Varying an antibody against a LytTR-type domain

The surface this antibody covers is mostly loops, with stretches of helix and strand, and it mixes charged, polar and hydrophobic side chains. It belongs to an HTH LytTR-type domain-containing protein from Lachnospiraceae. All structures and binding effects here are computed, not measured.

Target sequence: MGQVTLTFVEGEAALEPDEILYIETCRHKNIFHTKERTYSIYRKMDEIEALMEGMEFLRCHQSFLVNMRYIRKISSYVMTLTTGQELSVPKARYREVKRRYAEYLERDKR

Starting antibody Fv: VH: QVQLVQSGAEVKKPGASVKVSCKASGYTFTDHKIHWVRQAPGQGLEWMGYINPSSGSTKYNEKFRGKATMTSDTSASTAYMELSSLRSDDTAVYYCARLRVGRWSFAYWGQGTTVTVSS VL: DIVMTQSPSTLSASVGDRVTITCKASQDVGYFLAWYQQKPGKAPKLLISDVLDLESGVPSRFSGSGSGTEFTLTISSLQPDDFATYFCQQAGGTSMTFGQGTKLEIK

The two are predicted to dock like this:
């Protein structure tokens, strides 16, 4: 998987997709949480989701786009990340979110 | 099945260089980073860094910056690590390794390459 | 770098014993903690990912616990095959680091 190059508030950066933990909407910007630091961008989450297509990201909430590499578990309408952070998963999305994560895990066995 | 096969043992004199290879099979080479881990005799494990074969990008543990150079050849499904200006304390077993998808843990390891530096 | 300190450094035990190995991180690493087994002349073998998740094919007598800065590997009933060196590894920081190892020896 190649790098993602975008113009952030902090400047242009090329990010490794597997080092982006999740992307979070905060007010009118979206924050890329990476292992090293955060990056902010004034693009809509739907646009970011489209850019990240094929990179194993999962939209679990209108405000969260999560790298499935960093999902620890999904249970009882809660997604727990490997950081220990817990994100709510709306009832309307829950079945599809669990299905997509299960498919992701199945690929790892190959 | 995922398999990483490394080049054979090397004996070098101080000041020389060595290039260790790691041939991957059983998966799409460009989909996963190759990491390098060293183990000096009787010592623990040290993460050295990685190469991303799809972009050629690298990340080094600062301890090994300038000492190690990581490259890959996508047509050969092979990663390389070159050690320069060898010293006796570079004597170690060098492993290539790949993460388990969805984890930051090394599910797949090469058999290791022993590099011995002696005068 | 986040320093991983294992205890004990060497552990002598008998077949059938319950053994516990502890790994302490100098900073909070969340659930980014793995355990490995290594036998002489062999590459490390992954036992546990993300503190709790047993790798396929690893016997159920192995278990992990903890979070943040303190983690434990437990072998509930030691078998002859379990005499080896064990390492923890963190990935909570920008660099990954390993504990110094715990050698588990037959008593």
């Amino acid at each position: 998987m190649g790098q993602v190059t975008l113009t952030f508030v902090e400047g242009e950066a090329a990010l490794e997709p597997d080092e982006i933990l999740y992307i979070e909407t905060c007010r009118h910007k979206n924050i890329f949480h990476t292992k090293e630091r955060t990056y902010s961008i004034y693009r809509k989450m739907d646009e970011i989701e489209a850019l990240m297509e094929g990179m194993e990201f999962l939209r679990c909430h209108q405000s969260f786009l999560v790298n499935m590499r960093y999902i620890r578990k999904i249970s009882s309408y809660v997604m727990t990340l490997t950081t220990g952070q817990e994100l709510s998963v709306p009832k309307a999305r829950y079945r599809e979110v669990k299905r997509r994560y299960a498919e992701y895990l199945e690929r790892d066995k190959r | 099945q995922v398999q990483l096969v490394q080049s054979g043992a090397e004996v070098k004199k101080p000041g020389a260089s060595v290039k260790v290879s790691c041939k991957a099979s059983g998966y799409t080479f460009t989909d996963h980073k190759i990491h390098w881990v060293r183990q000096a005799p009787g010592q623990g494990l040290e993460w050295m860094g990685y190469i991303n074969p799809s972009s050629g990008s690298t990340k080094y543990n600062e301890k090994f910056r300038g000492k190690a150079t990581m490259t890959s050849d996508t047509s050969a499904s092979t990663a390389y690590m070159e050690l320069s200006s060898l010293r006796s304390d570079d004597t170690a077993v060098y492993y290539c390794a790949r993460l388990r998808v969805g984890r930051w843990s090394f599910a797949y390891w090469g058999q290791g390459t022993t590099v011995t530096v002696s005068s | 770098d986040i320093v991983m300190t294992q205890s004990p450094s060497t552990l002598s035990a008998s077949v059938g014993d319950r053994v516990t190995i502890t790994c302490k991180a100098s900073q909070d690493v969340g659930y980014f903690l793995a355990w490995y087994q290594q036998k002489p002349g062999k590459a490390p073998k992954l036992l546990i990912s993300d503190v709790l998740d047993l790798e396929s094919g690893v016997p159920s007598r192995f278990s992990g616990s903890g979070s943040g800065t303190e983690f434990t590997l437990t072998i509930s009933s030691l078998q002859p095959d379990d005499f080896a060196t064990y390492f923890c590894q963190q990935a909570g920081g920008t660099s990954m680091t390993f504990g110094q190892g715990t050698k588990l020896e037959i008593k």

HC and LC mark the antibody's heavy and light chains, each numbered sequentially. Every trial is compared with the parent sequence, meaning the best design so far. The first parent has no reliably modelled position on the target.

Trial 1: What happens when HC N52R, V101R and W104I add two positive charges and remove an aromatic side chain?

Result: The set is disfavored by the calculation. Neither design settles into a dependable pose, so contacts cannot say why.

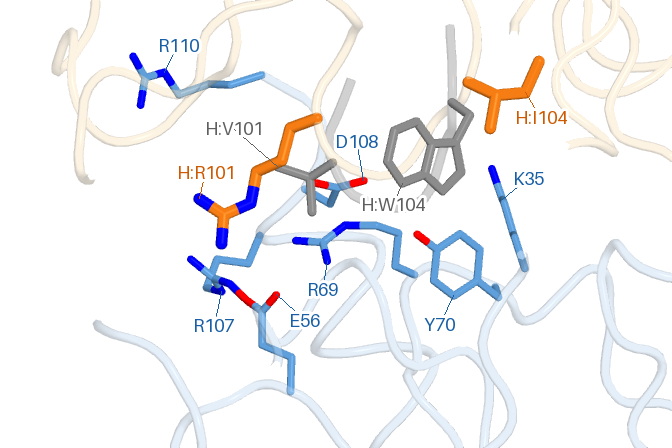
HC V101R and W104I with target Lys35, Tyr70 and Asp108, showing old side chains in gray, new ones in orange and target residues in blue. Each close-up shows one of several predicted models, with close polar atoms joined by dashes; a bond that most other predictions lack is treated as absent in the text.

Trial 2: How do HC R100N and W104L, both in the CDR-H3 loop, fare?

Result: They are predicted to diminish binding. The loop gives up a charge and its tryptophan, but there is no trustworthy interface to interpret.

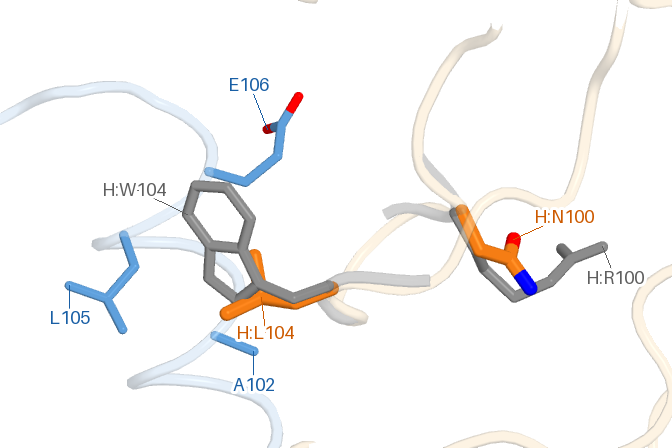
HC R100N and W104L with target Leu105 and Glu106, the parent overlaid on the new pose.

Trial 3: What about LC Y31R and F32Y in CDR-L1?

Result: The calculation disfavors them. One ring gives way to a positive charge and its neighbor gains a hydroxyl, while the antibody's placement stays uncertain.

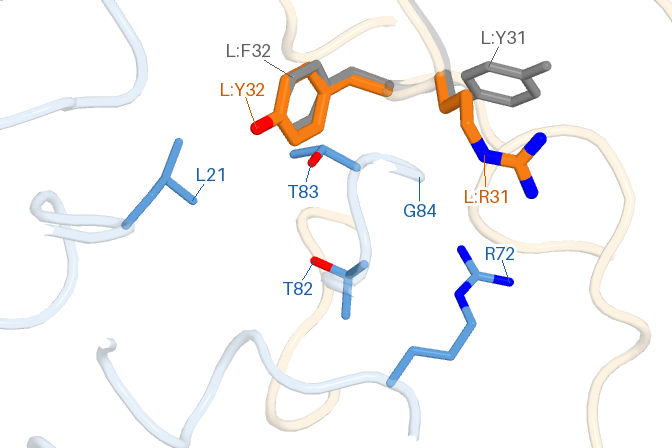
LC Y31R and F32Y with target Arg72 and Thr82, the parent overlaid on the new pose.

Trial 4: What do HC G102W and LC A91D do?

Result: Binding is predicted to diminish. Two small residues become a bulky aromatic and an acid, with no credible contacts to show which matters.

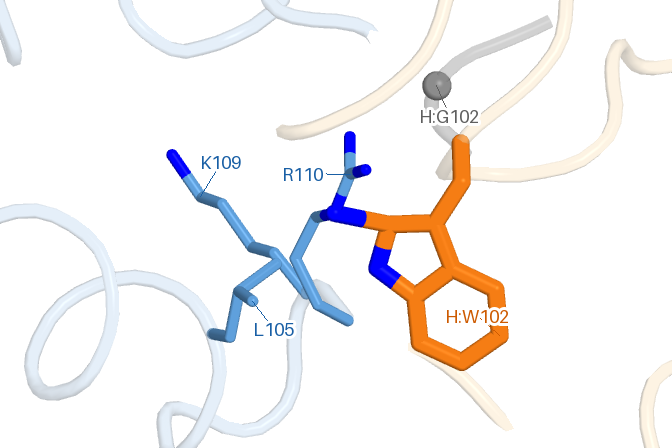
HC G102W with target Leu105, Lys109 and Arg110, the parent overlaid on the new pose.

Trial 5: How does pairing LC Y31F with A91K turn out?

Result: The pair is disfavored. CDR-L1 loses a hydroxyl and CDR-L3 gains a long, positive side chain, leaving the pose unresolved.

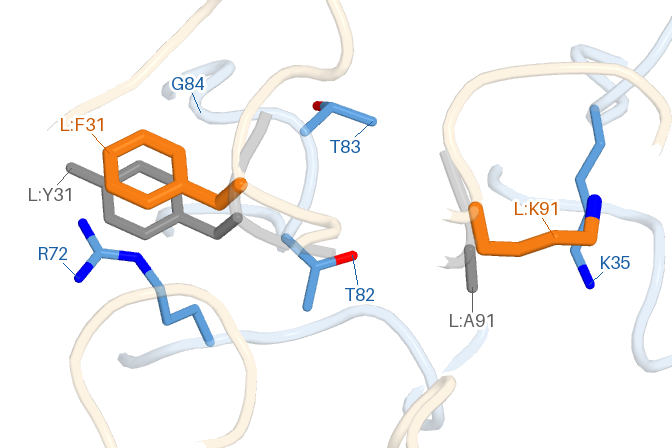
LC Y31F and A91K with target Lys35, Arg72 and Thr82.

Trial 6: What follows from HC N52S and W104I with LC F32E?

Result: Together they are predicted to diminish binding. Two aromatic side chains disappear, though without a firm pose the cause is unknown. The starting design remains the parent sequence.

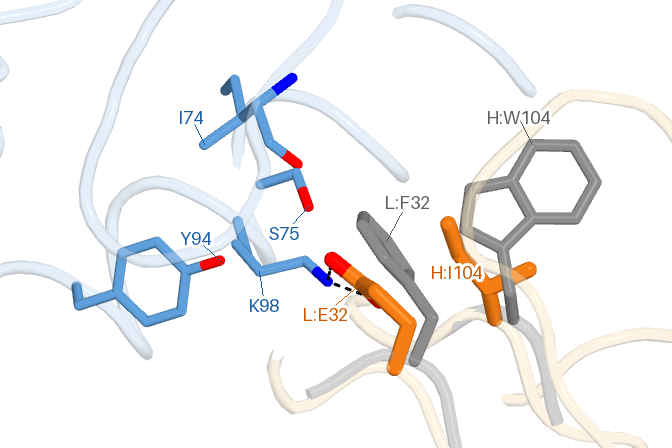
LC F32E and HC W104I with target Ile74, Tyr94 and Lys98, the parent overlaid on the new pose.

Trial 7: What is the effect of HC L99Y and LC Y31N?

Result: They are predicted to boost binding greatly, and both enter the parent sequence. The antibody now has a defined pose, yet HC Tyr99 makes no consistent target contact and LC Asn31 only grazes target Thr83. These contacts do not explain the gain, which may come indirectly from loop shape.

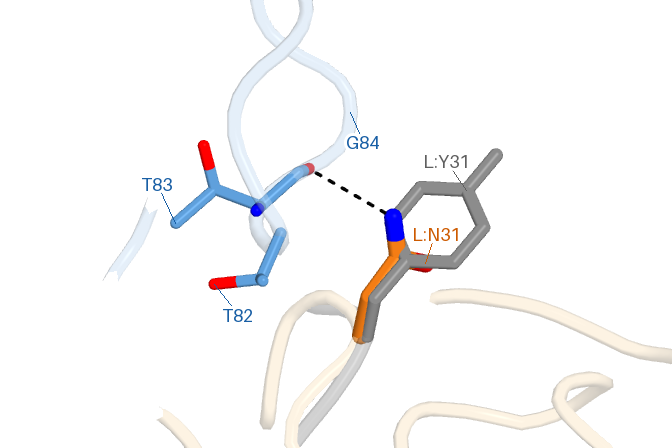
LC Y31N with target Thr82, Thr83 and Gly84, the earlier parent overlaid on the new pose.

Trial 8: How do HC G102I and W104V fare alongside LC A91Q?

Result: The calculation strongly disfavors them, and the pose becomes unreliable. In the parent sequence, HC Trp104 rests against target Leu21, Lys35 and Tyr70, HC Gly102 skims target Arg69, Tyr70 and Thr82, and the LC Ala91 backbone hydrogen-bonds to target Lys35. Valine probably cannot cover the same surface as tryptophan, although any of the three mutations could contribute.

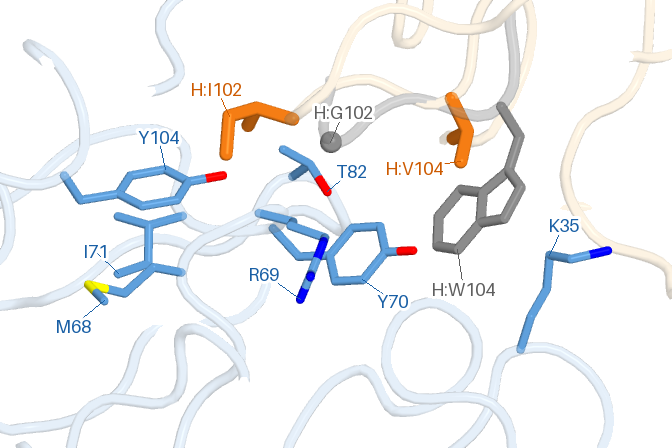
HC G102I and W104V with target Lys35, Arg69 and Tyr70, the variant overlaid on the parent's pose.

Trial 9: What happens with LC N31F and A91S?

Result: Predicted binding diminishes sharply, and no clear pose remains. LC Asn31 had only a glancing contact with target Thr83, while LC Ala91 bonded to target Lys35 through its backbone. Serine has the same backbone atoms, so any harm it does may come through the loop's conformation.

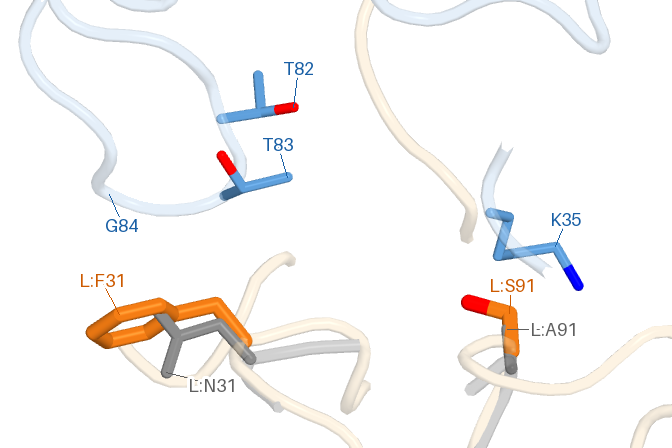
LC N31F and A91S with target Lys35 and Thr83, the variant overlaid on the parent's pose.

Trial 10: What do HC H32F and W104I bring?

Result: They are heavily disfavored, and the antibody can no longer be placed reliably. HC His32 had no stable target contact, so suspicion falls on losing HC Trp104. Isoleucine is hydrophobic too, but lacks a broad, flat face to lay against target Lys35 and Tyr70.

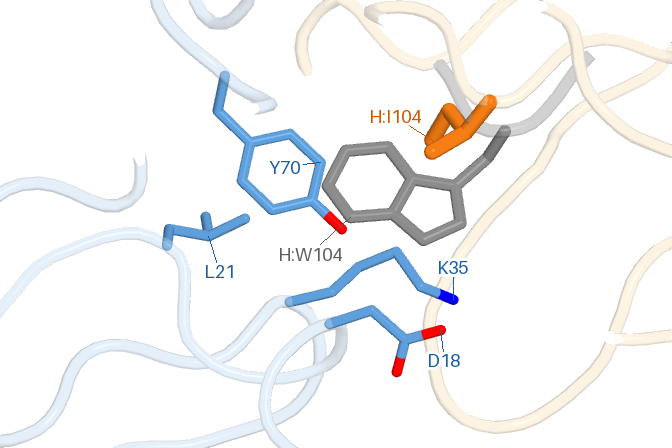
HC W104I with target Leu21, Lys35 and Tyr70, the variant overlaid on the parent's pose.

Trial 11: How about HC S54V with W104L?

Result: This pair is predicted to diminish binding greatly, leaving the pose uncertain. HC Ser54 sat against target Met1 and hydrogen-bonded to its backbone, a bond that valine's side chain cannot make. Leucine removes the tryptophan's rings, so either loss may matter.

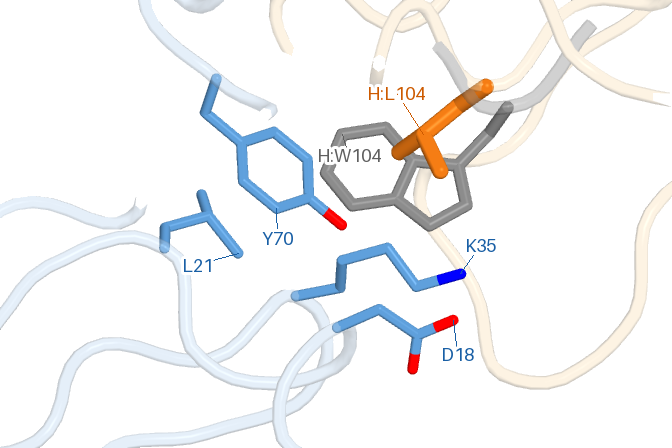
HC W104L with target Asp18, Leu21, Lys35 and Tyr70.

Trial 12: What comes of HC R100N and LC G93L?

Result: The calculation disfavors them by a wide margin and finds no dependable pose. HC Arg100 only brushed target Arg110, whereas the LC Gly93 backbone hydrogen-bonded to target Lys35. Glycine allows backbone angles that leucine resists, and that bond may depend on them.

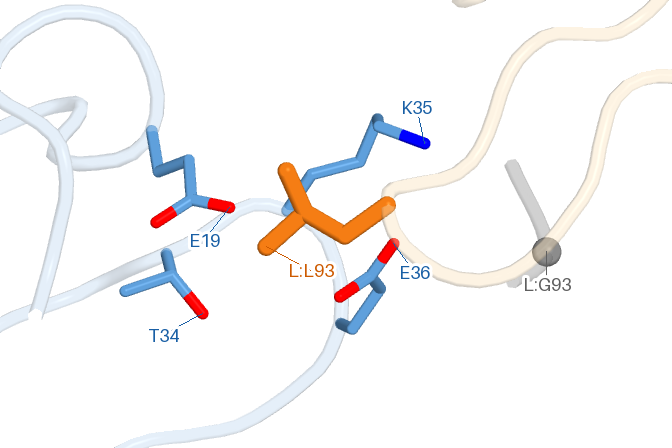
LC G93L with target Lys35 and Glu36, the variant overlaid on the parent's pose.

Trial 13: How does the design respond to HC K33H and G102Y?

Result: Predicted binding falls steeply, and the placement becomes doubtful. HC Lys33 formed salt bridges with target Glu16 and Asp18, which a shorter, mostly neutral histidine is unlikely to keep. Tyrosine also adds a large ring where HC Gly102 made only light contact, and the two effects cannot be separated.

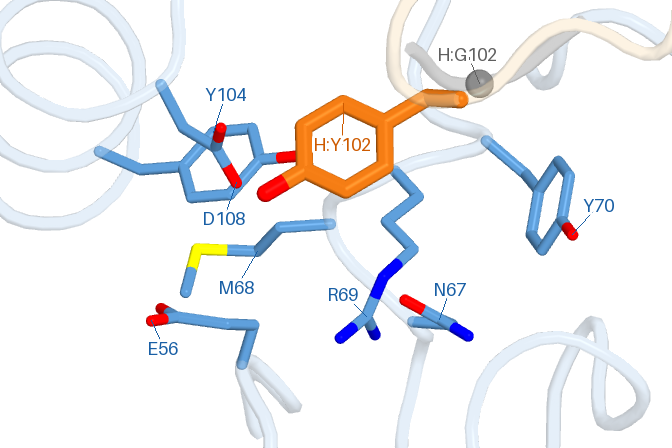
HC G102Y with target Arg69, Tyr70 and Tyr104, the variant overlaid on the parent's pose.

Trial 14: What do LC N31F, F32Q and L52D do together?

Result: They are favored by the calculation, and all three join the parent sequence. Where LC Asn31 grazed target Thr83, Phe31 lies against target Arg72, Thr82 and Gly84 and shares a backbone hydrogen bond with Thr82. LC Gln32 contacts target Thr82, whereas the old phenylalanine leaned on target Lys35. LC Asp52 turns leucine's faint contact with target Arg72 into a salt bridge, a plausible benefit of pairing opposite charges.

The pose also shifts. HC Tyr50 gains a hydrogen bond to target Glu19, and the LC Asp50 backbone gains one to target Arg72, while HC Val2, Gly26 and Val101 release target Arg110. LC Phe31 also appeared in the disfavored trials 5 and 9, so the accompanying mutations seem to matter.

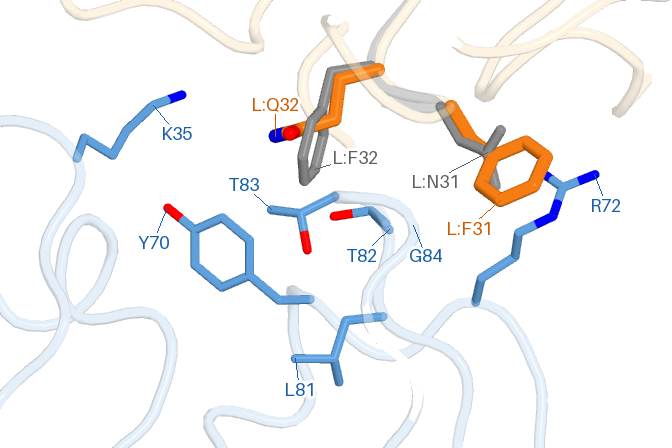
LC N31F and F32Q with target Arg72, Thr82 and Gly84, the earlier parent overlaid on the new pose.

Trial 15: What is the effect of HC Y99L and G102I?

Result: They are predicted to boost binding, and both are carried forward. HC position 99 returns to leucine, still without a lasting target contact. HC Gly102 only skimmed target Arg69 and Tyr104, but isoleucine supplies a side chain that nestles against target Tyr104 and Asp108, making it the likelier contributor.

Nearby, HC Arg103 gains a hydrogen bond to the target Ile71 backbone, and HC Trp104 adds contact with target Glu19 and a hydrogen bond to target Tyr70. Trial 8 included the same isoleucine, but in a different parent and without HC Trp104 or LC Ala91.

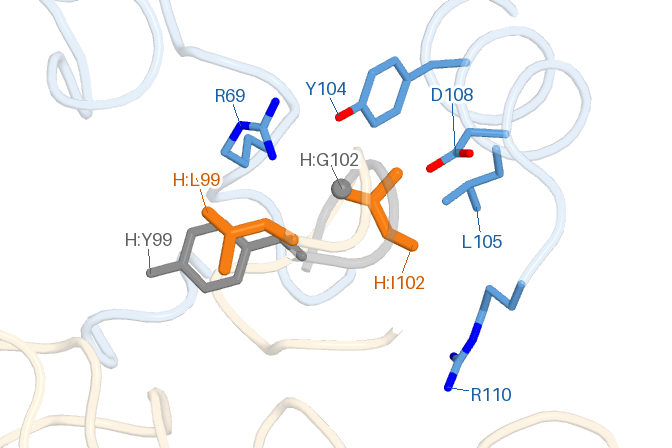
HC Y99L and G102I with target Arg69, Tyr104 and Asp108.

Trial 16: How do HC T30V and LC D50H fare?

Result: They are strongly disfavored, so the parent sequence stands. HC Val30 keeps threonine's backbone hydrogen bond with target Met1. LC His50, however, rests on target Thr82 and gives up aspartate's salt bridge and backbone hydrogen bond to target Arg72, probably the larger cost. Elsewhere, HC Ser55 gains contact with target Gln3, but HC Asn52, HC Arg103 and LC Gly93 lose their hydrogen bonds to target Met1, Ile71 and Lys35, respectively.

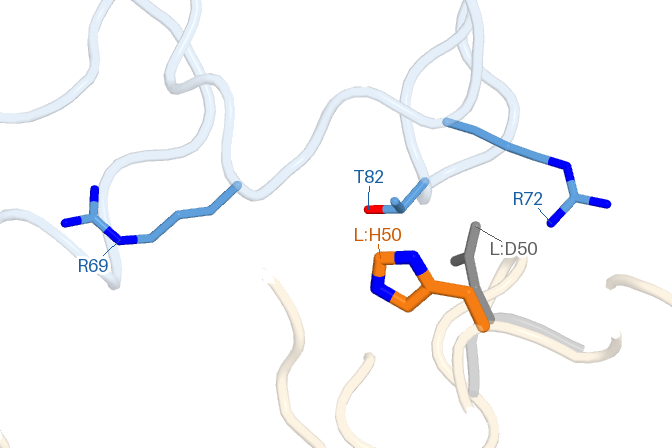
LC D50H with target Arg69, Arg72 and Thr82.

The best-ranked design is the one from trial 15, which differs from the start by HC G102I and LC Y31F, F32Q and L52D. The calculation strongly favors it over the start, with moderate confidence in its interface.

Final sequence: VH: QVQLVQSGAEVKKPGASVKVSCKASGYTFTDHKIHWVRQAPGQGLEWMGYINPSSGSTKYNEKFRGKATMTSDTSASTAYMELSSLRSDDTAVYYCARLRVIRWSFAYWGQGTTVTVSS VL: DIVMTQSPSTLSASVGDRVTITCKASQDVGFQLAWYQQKPGKAPKLLISDVDDLESGVPSRFSGSGSGTEFTLTISSLQPDDFATYFCQQAGGTSMTFGQGTKLEIK

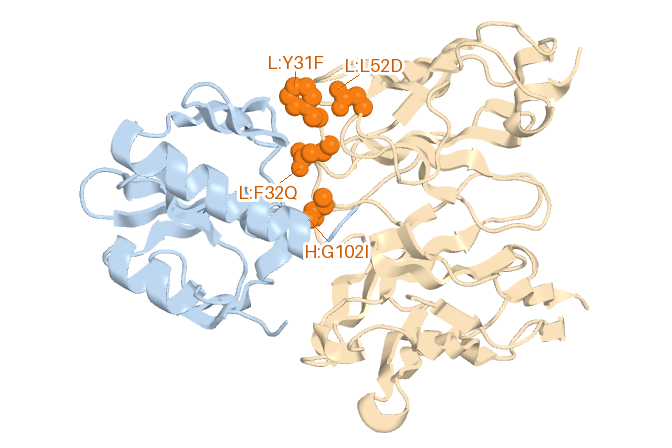
The whole final complex, with the target pale blue, the antibody pale orange and side chains that differ from the start as orange spheres.

Against this target, the predictions favor complementary charges at two sites. HC Lys33 and Lys59 meet the acidic patch of target Glu16, Asp18 and Glu19, supported by hydrogen bonds from HC Tyr50, Asn52 and Ser57. LC Asp50 and Asp52 pair with target Arg72.

For packing, they favor tryptophan at HC 104 against target Lys35 and Tyr70, and a branched hydrophobic residue at HC 102 against target Tyr104. An aromatic at LC 31 and glutamine at LC 32 cover the area around target Thr82. Small residues at LC 91 and 93 offer their backbones to target Lys35, while polar HC Asn52 and Ser54 hold the backbone of target Met1.

The predictions argue against neutralizing HC Lys33 or LC Asp50, swapping HC Trp104 for an aliphatic residue, or enlarging LC Ala91 or Gly93. Because every trial combines mutations, each of these single-position preferences remains an inference.